The target is a YhcH/YjgK/YiaL family protein from Lactobacillaceae, and the sequence shown may be one domain of it. The binder is a minibinder of 80 residues.

Target sequence: MLFSNVSGLDQSDYDKLEKAMTFLKETDLTKTPLGRSHEEGDMFYCQTLEYETEDISDVPFEVHQKRLDLHYIVEGEEEIDVSPNVKYINAGEYNQERDLQFVKTPNNFNKIILHQGDFILIGMHEPHRTNGLVDEKSTHVRKIVLKLGK

Starting binder sequence: GEEIIRKAKRLGPKMKDKTLFLRLKKDDDKNEFTARVRGPDIGQSYEITIDPDDENAEEKLKEEIEEGVEKIEELRELFN

A model of the two together, with the target as the first chain:
Amino acid sequence: MLFSNVSGLDQSDYDKLEKAMTFLKETDLTKTPLGRSHEEGDMFYCQTLEYETEDISDVPFEVHQKRLDLHYIVEGEEEIDVSPNVKYINAGEYNQERDLQFVKTPNNFNKIILHQGDFILIGMHEPHRTNGLVDEKSTHVRKIVLKLGK
Amino acid sequence: GEEIIRKAKRLGPKMKDKTLFLRLKKDDDKNEFTARVRGPDIGQSYEITIDPDDENAEEKLKEEIEEGVEKIEELRELFN
């Protein structure tokens, strides 16, 4: 399955999937430390997150400008809301240290439920928010976010 | 009641890091006021529930929000 916008990701973005899939298959993802690890400069690194899912209806969307996100669920399940739409309105200033720009809630977006072993590739200009409840139920999530540079 | 809500709303835009968000929720049935500080970029949330009738409710809310901010910022260092 590939789900995207024709103006969103391109072939060079999809080419990064081979390295990402190799990393996910060859690494013991239950042992990666919380936070940033497995760094290859700014071009590739792993982030390990753990959290309890929550109501995200009031959480702002965000975009990244330097790297793509690949979200992979190691344990649990969550909703990720994504707008593969390149048009958005900034909400506040870009945080360069964190590569983080909050944006106003898009006029429309897709709710994607990820279960253990599922992944989603999110482009640098694609608004998203994470940590959403599945079936109105909070659960523990262990997640890998691979940051993929150009 | 309303003074706590008004005070808590003013804390939101004054947070140390503008990438943190304050969510406020009032539960009239339980007579509870909940404040939640979020770092959505790392999927972290710190939640505080207080008794709005506590004579120290405003001070406790401020202290707990500041503590939540510091805890989230400490965790963020793992991602820098």

The site on the target combines a strand, Gln47 to Tyr51, with surrounding loops. One side is acidic, with Glu54, Asp55 and Asp58 beside the nonpolar Val59 and Pro60. Another holds the basic Arg98 near Leu100 and Phe102. Leu34 and Gly35 lie at one edge, and Thr130 and Asn131 at another.

In the starting model, the binder's Arg23, Arg36 and Arg38 face the acidic loop, while its Asp17 and Glu73 pair with target Arg98. Binder Phe21 and Pro40 cover nonpolar loop residues, Gln44 bonds to the backbone of target Glu50, and Phe79 rests on the strand.

All structures here are models, and every effect on binding is a computed interface estimate, not a laboratory measurement.

### Variant 1: Arg38 and Gly43

R38M/G43M places methionine at two binder positions, one on strand 2 and one on strand 3. The pair is predicted to be damaging, so the starting design remains the current lead. There, Arg38 forms salt bridges with target Glu54 and Asp58, and Gly43 sits near Leu49, Tyr51 and Asn131 with little contact. The variant's pose is too uncertain to read new contacts. Methionine has no charge to offer the acidic loop, which probably contributes, but the two mutations are not separated.

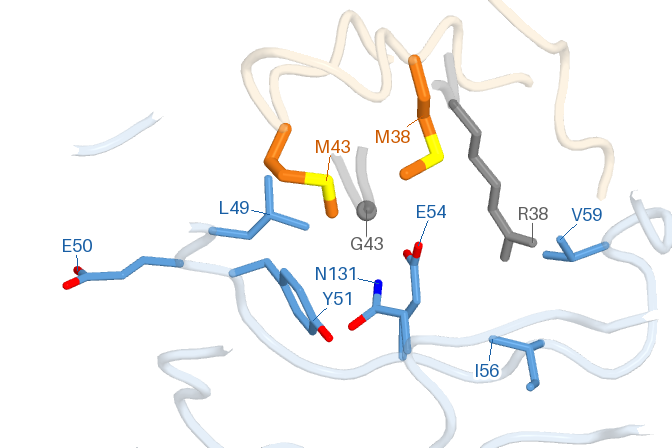
Close-up of R38M/G43M, with the old side chains in gray, the new ones in orange and the target's Leu49, Glu50, Tyr51, Glu54, Ile56, Val59 and Asn131 in blue. The close-ups each come from a single predicted structure, whose polar contacts are dashed; the text follows the consensus of the predictions, so the two can differ.

### Variant 2: Glu73

E73S shortens an acidic residue on the binder's helix 2 to a small polar one. The mutation is predicted to be harmless, with essentially no change, and the current lead is kept. Glu73 forms a salt bridge with target Arg98; Ser73 makes no lasting contact with the target. That salt bridge therefore appears dispensable, perhaps because the lead's Asp17 also pairs with Arg98.

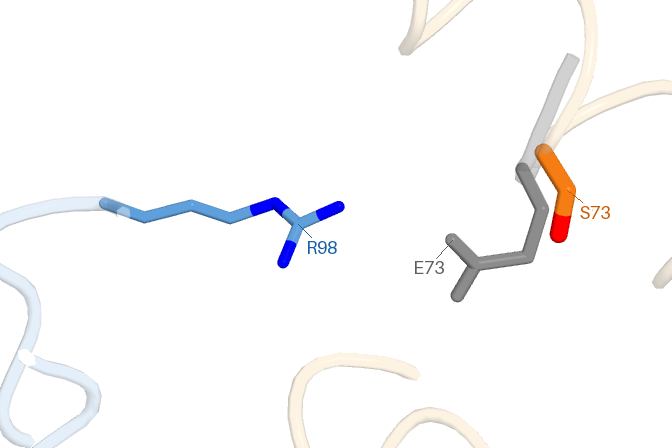
Close-up of E73S beside target Arg98.

### Variant 3: Pro40 and Gln44

P40N/Q44L changes a loop proline to asparagine and a strand 3 glutamine to leucine. Together they are predicted to destabilize the complex, and the lead does not change. Before the mutations, Pro40 lies against target Val59 and Phe102, and the Gln44 side chain hydrogen-bonds to the backbone of Glu50. The new arrangement is not modelled with confidence. Polarity offers a likely reason: asparagine suits a nonpolar patch less well, and leucine cannot make the glutamine's hydrogen bond. The share of each is unknown.

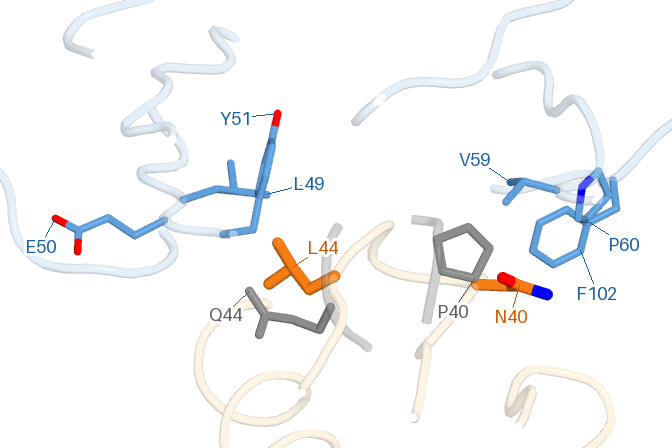
Close-up of P40N/Q44L with target residues Leu49, Glu50, Tyr51, Val59, Pro60 and Phe102.

### Variant 4: Arg76 and Phe79

R76D/F79Y alters two helix 2 residues, reversing a charge and adding a hydroxyl to an aromatic ring. This variant is predicted to be tolerated, scoring level with the current lead, which stays in place. Arg76 lies against target Arg98 despite their like charges; Asp76 forms a salt bridge with it instead. Tyr79 keeps contact with Gly35 and Leu49, reaches Leu34 and bonds to the backbone of Glu50, but loses Gln47 and Thr48. Elsewhere, Asp17 loses its salt bridge with Arg98, which may offset the gain at position 76.

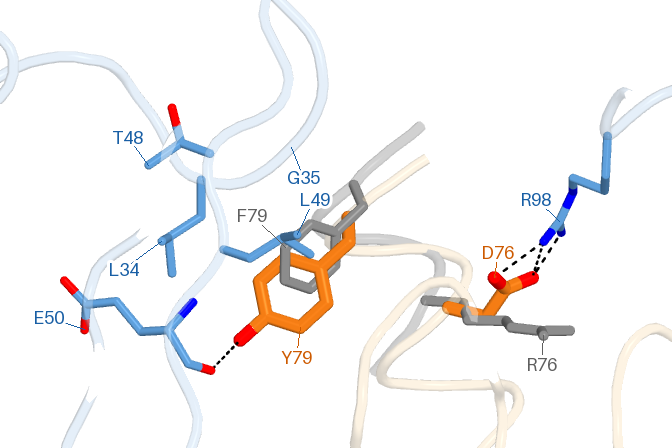
Close-up of R76D/F79Y, with the old binder laid onto the new pose, and target residues Leu34, Gly35, Thr48, Leu49, Glu50 and Arg98.

### Variant 5: Arg38 and Gly43

R38Y/G43S puts an aromatic residue at position 38 and a small polar one at position 43. The combination is predicted to diminish binding, so it is not carried forward. Arg38 again starts with salt bridges to target Glu54 and Asp58, plus packing on Val59. No reliable pose shows what replaces them. Tyrosine can cover a nonpolar neighbor but carries no positive charge, a plausible cost here. Any contribution from Ser43 remains unresolved.

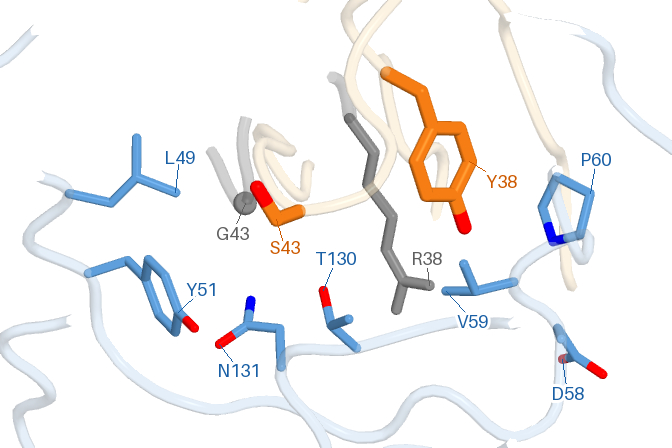
Close-up of R38Y/G43S with target residues Leu49, Tyr51, Asp58, Val59, Pro60, Thr130 and Asn131.

### Variant 6: Ile42 and Arg76

I42L/R76D swaps one nonpolar loop residue for another and reverses the charge at position 76. The pair is predicted to be harmful, and the current lead holds. Ile42 has only slight contact with target Leu49 and Tyr51, whereas Arg76 lies against Arg98. Opposite charges should suit Asp76 and Arg98, yet the model gives no dependable view of them. The contacts do not explain this result.

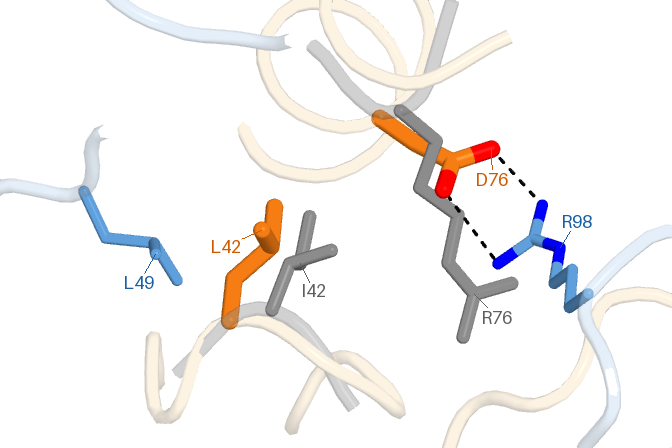
Close-up of I42L/R76D with target residues Leu49 and Arg98.

### Variant 7: Arg38

R38W tests a large aromatic side chain at position 38 on its own. It is predicted to be damaging, leaving the lead as it was. The arginine's salt bridges with target Glu54 and Asp58 and its hydrogen bond to the backbone of Asp55 are the contacts at stake. The tryptophan pose is uncertain, but loss of positive charge beside this acidic loop is a reasonable inference.

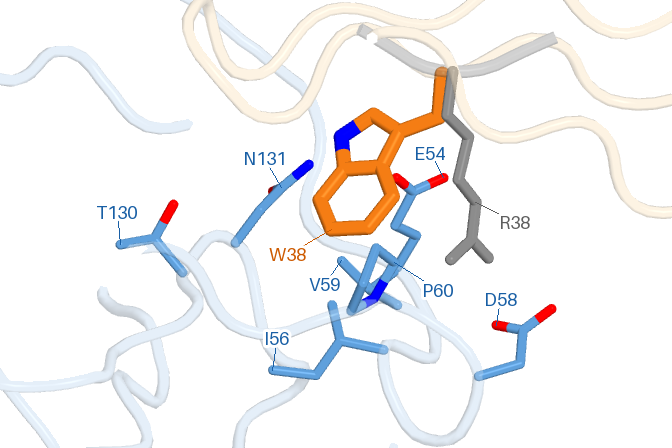
Close-up of R38W, laid onto the earlier design's pose, with target residues Glu54, Ile56, Asp58, Val59, Pro60, Thr130 and Asn131.

### Variant 8: Asp17 and Arg76

D17Y/R76E removes an acidic residue from helix 1 and introduces one on helix 2. The exchange is predicted to destabilize the complex, and the current lead continues. In that lead, Asp17 forms a salt bridge with target Arg98, while Arg76 sits close to the same residue with a like charge. Tyrosine cannot replace the lost negative charge, though Glu76 in principle could. With no trustworthy pose, the cause stays open.

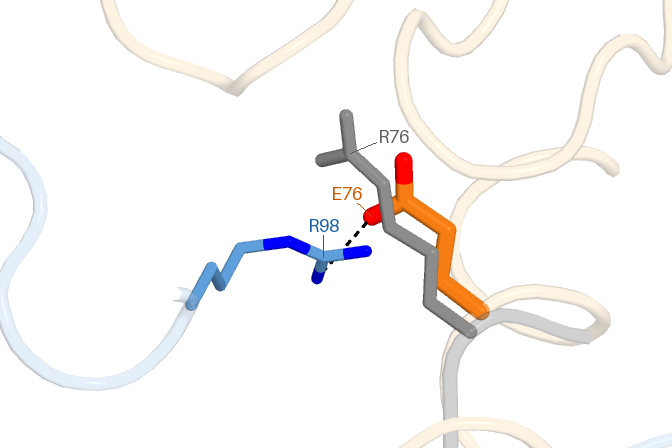
Close-up of R76E beside target Arg98.

### Variant 9: Arg76

R76N replaces the arginine on helix 2 with a shorter, neutral residue. Alone, it is predicted to diminish binding, and the lead is retained. The mutation removes a like charge near target Arg98, which might be expected to help, but it also shortens a side chain that packs there. Lost packing may matter more, although the uncertain pose cannot confirm it.

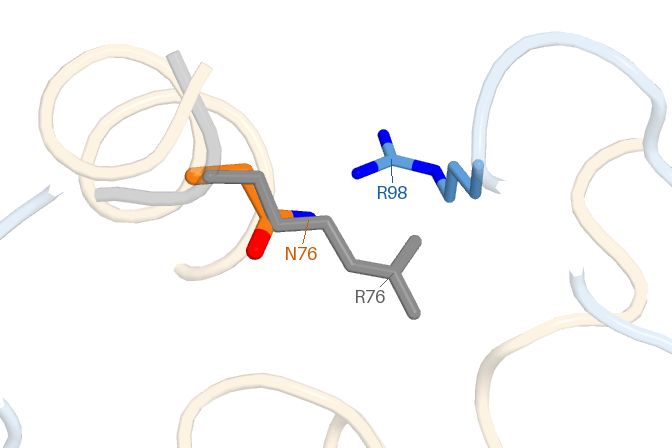
Close-up of R76N beside target Arg98.

### Variant 10: Thr19

T19A trims a loop threonine to alanine, removing its hydroxyl. The mutation is predicted to boost binding by a large margin and becomes the current lead. Thr19 touches target Asn95, Leu100 and Phe102; Ala19 touches Asn95 and Arg98. Around it, Asp41 gains a salt bridge with Arg98 as Asp17 loses one, and Arg23 gains a hydrogen bond to the backbone of Asp55. Arg38 now bonds to the backbone of Thr130 rather than Asp55. The smaller side chain may allow a better overall fit, but the local contacts alone do not account for the size of the gain.

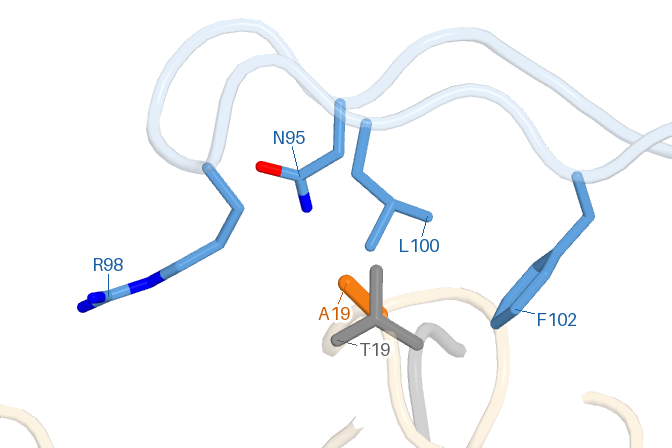
Close-up of T19A with target residues Asn95, Arg98, Leu100 and Phe102.

### Variant 11: Arg76 and Leu78

R76E/L78M changes two neighboring helix 2 positions in the new lead. It is predicted to be strongly harmful, so the T19A design stays in front. Leu78 packs on target Leu34 and makes a backbone-to-backbone hydrogen bond with Arg36; Arg76 packs on Arg98. Neither replacement is placed confidently, so the large loss cannot be assigned to one mutation or explained from contacts.

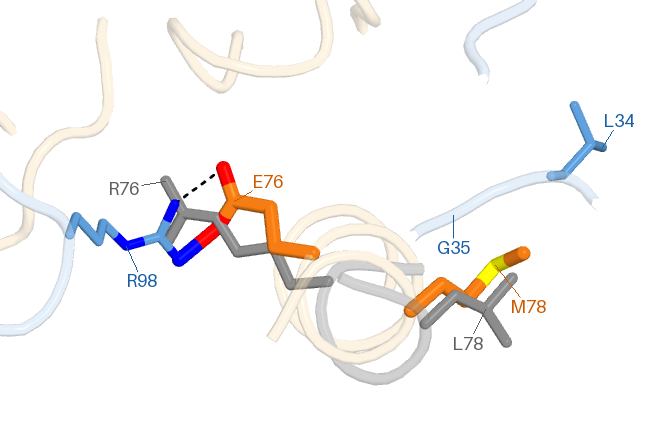
Close-up of R76E/L78M with target residues Leu34, Gly35 and Arg98.

### Variant 12: Arg38 and Arg76

R38Q/R76E neutralizes one arginine and reverses the charge of another. The double change is predicted to be severely damaging, and the lead is unchanged. Glu76 does form a salt bridge with target Arg98, but Gln38 gives up the one with Glu54 and hardly approaches that residue. Gln44 and Ser45 also lose their hydrogen bonds to Glu50 and Glu54. The loss of charge at position 38 is a likely contributor, and the new pairing at 76 does not compensate.

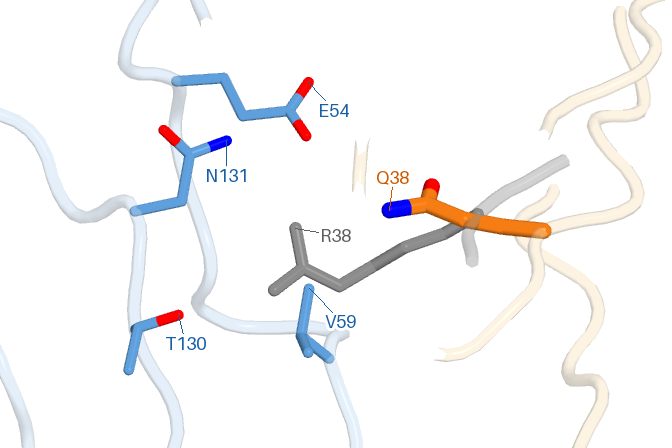
Close-up of R38Q with target residues Glu54, Val59, Thr130 and Asn131.

### Variant 13: Lys25 and Asn80

K25R/N80D changes one basic residue for another on strand 1 and adds a negative charge at the final residue. The pair is predicted to be advantageous, and this design takes over as the current lead. Lys25 makes little contact with target Asp58, whereas Arg25 forms salt bridges with Asp55 and Asp58. Asp80 replaces a hydrogen bond to Arg98 with a salt bridge, despite lying near the like-charged Glu97. Better charge pairing is a fair inference, but the two mutations are not tested apart.

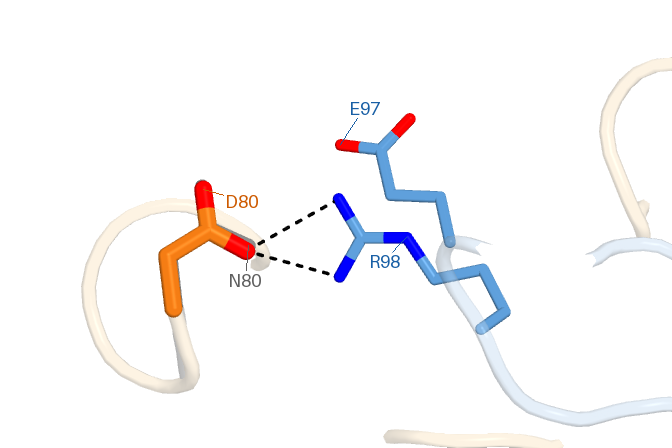
Close-up of N80D with target residues Glu97 and Arg98.

### Variant 14: Lys16 and Arg38

K16N/R38Y neutralizes a helix 1 lysine and returns tyrosine to position 38. Together they are predicted to diminish binding, so neither is kept. Asn16 still packs on target Phe102, as Lys16 does. Tyr38 keeps Val59 but loses the salt bridge with Glu54, the packing on Asn131 and the hydrogen bond to the Thr130 backbone. The missing charge is the more visible loss, though the pair remains unseparated.

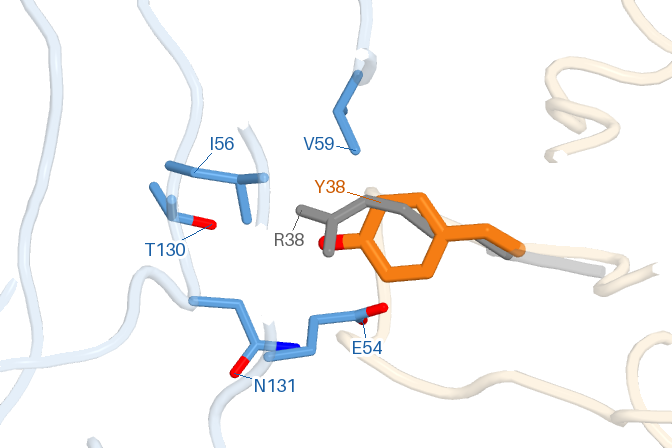
Close-up of R38Y with target residues Glu54, Ile56, Val59, Thr130 and Asn131.

### Variant 15: Gly43

G43A adds a single methyl group on strand 3. It is predicted to be very harmful, and the lead stands. In the lead, the backbone of Gly43 hydrogen-bonds to target Asn131; Ala43 loses that bond and only grazes Glu50 and Tyr51. Arg25 also loses its salt bridge with Asp55. Even a small side chain may be too large for this position.

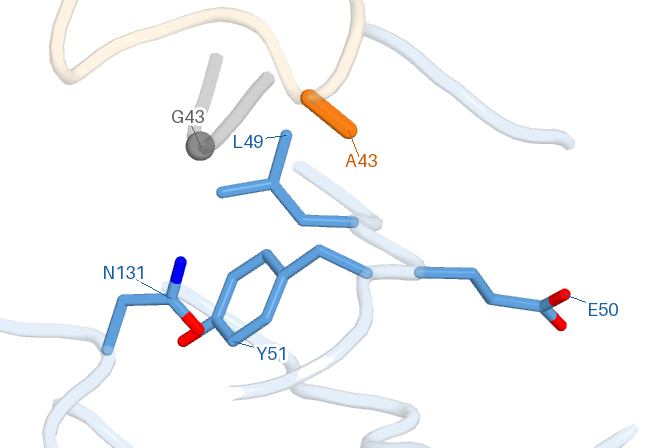
Close-up of G43A with target residues Leu49, Glu50, Tyr51 and Asn131.

### Variant 16: Gln44

Q44F substitutes a large aromatic residue for the strand 3 glutamine. The effect is predicted to be heavily destabilizing, and the current lead persists. Gln44 hydrogen-bonds to the backbone of target Glu50, while Phe44 finds no stable contact. Arg25 also loses its salt bridges with Asp55 and Asp58. Phenylalanine's side chain cannot form the glutamine's hydrogen bond, which probably accounts for part of the loss.

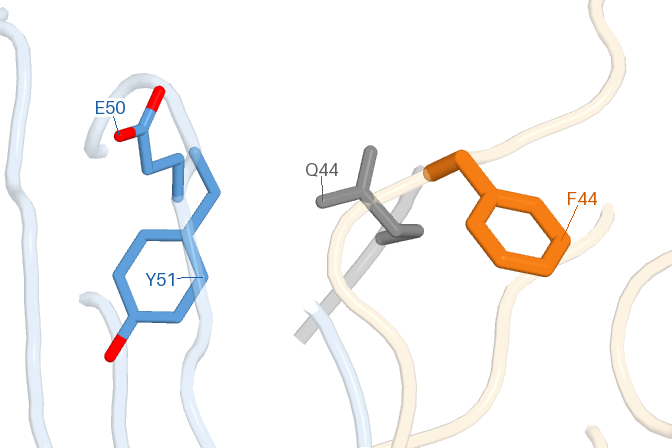
Close-up of Q44F with target residues Glu50 and Tyr51.

### Variant 17: Arg38 and Glu47

R38Y/E47R removes the positive charge at position 38 and introduces one at position 47 on strand 3. This pairing is predicted to be helpful and replaces the current lead. Tyr38 retains packing on target Val59 but gives up the arginine's salt bridge with Glu54. Arg47 forms a salt bridge with Glu54, where Glu47 has no steady contact. The relocated charge may make tyrosine acceptable at 38, but E47R is not tested alone.

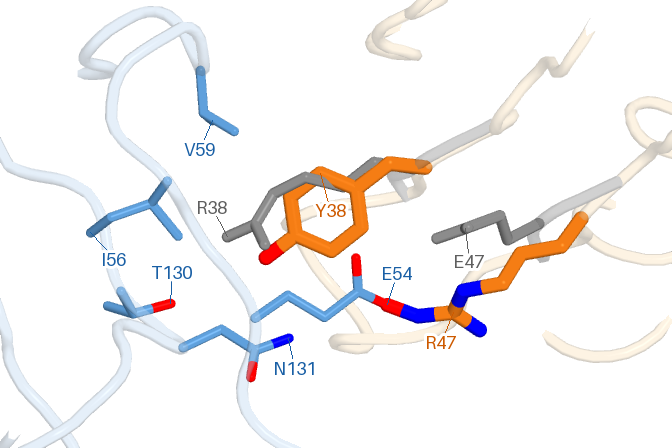
Close-up of R38Y/E47R with target residues Glu54, Ile56, Val59, Thr130 and Asn131.

### The final design

The best design overall is this last one, carrying T19A, K25R, N80D, R38Y and E47R. It is predicted to bind far better than the starting design, with a confidently modelled interface.

Final binder sequence: GEEIIRKAKRLGPKMKDKALFLRLRKDDDKNEFTARVYGPDIGQSYRITIDPDDENAEEKLKEEIEEGVEKIEELRELFD

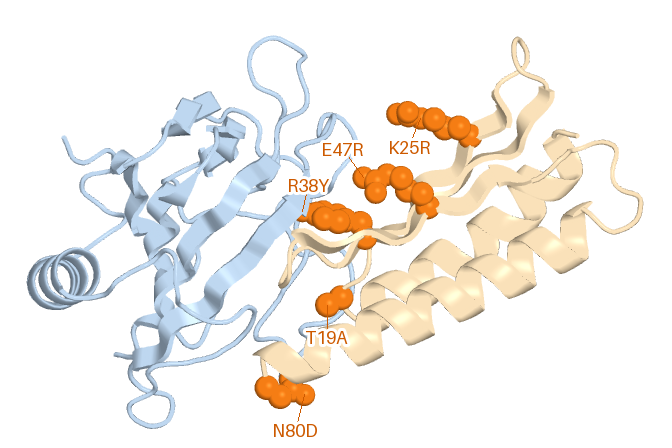
The whole final complex, with the target in pale blue, the binder in pale orange and the side chains that differ from the start as orange spheres.

### What this target wants from a binder

The predictions favor positive charge facing target Glu54, Asp55 and Asp58. In the final model, Arg23, Arg25, Arg36 and Arg47 supply it. Position 38 does poorly without arginine in every variant except the one that also adds Arg47, so a neutral residue there is best considered alongside a nearby replacement charge.

Around target Arg98, negative charge is useful but not sufficient. Asp41 and Asp80 pair with it in the final design, while Glu73 proves expendable in the starting one. Arg76 is best left alone despite its like charge: asparagine is predicted to hurt, and acidic replacements, tried only in combinations, never improve the lead.

Small residues matter too. Alanine is strongly favored over threonine at position 19, and glycine over alanine at 43. Position 44 favors glutamine, whose side chain bonds to the backbone of Glu50; leucine, tested with P40N, and phenylalanine, tested alone, both fare worse. Nonpolar contacts from Phe21, Pro40 and Phe79 complete the interface.

The main things to avoid are uncompensated loss of positive charge by the acidic loop, side chains at position 43 and nonpolar replacements at 44.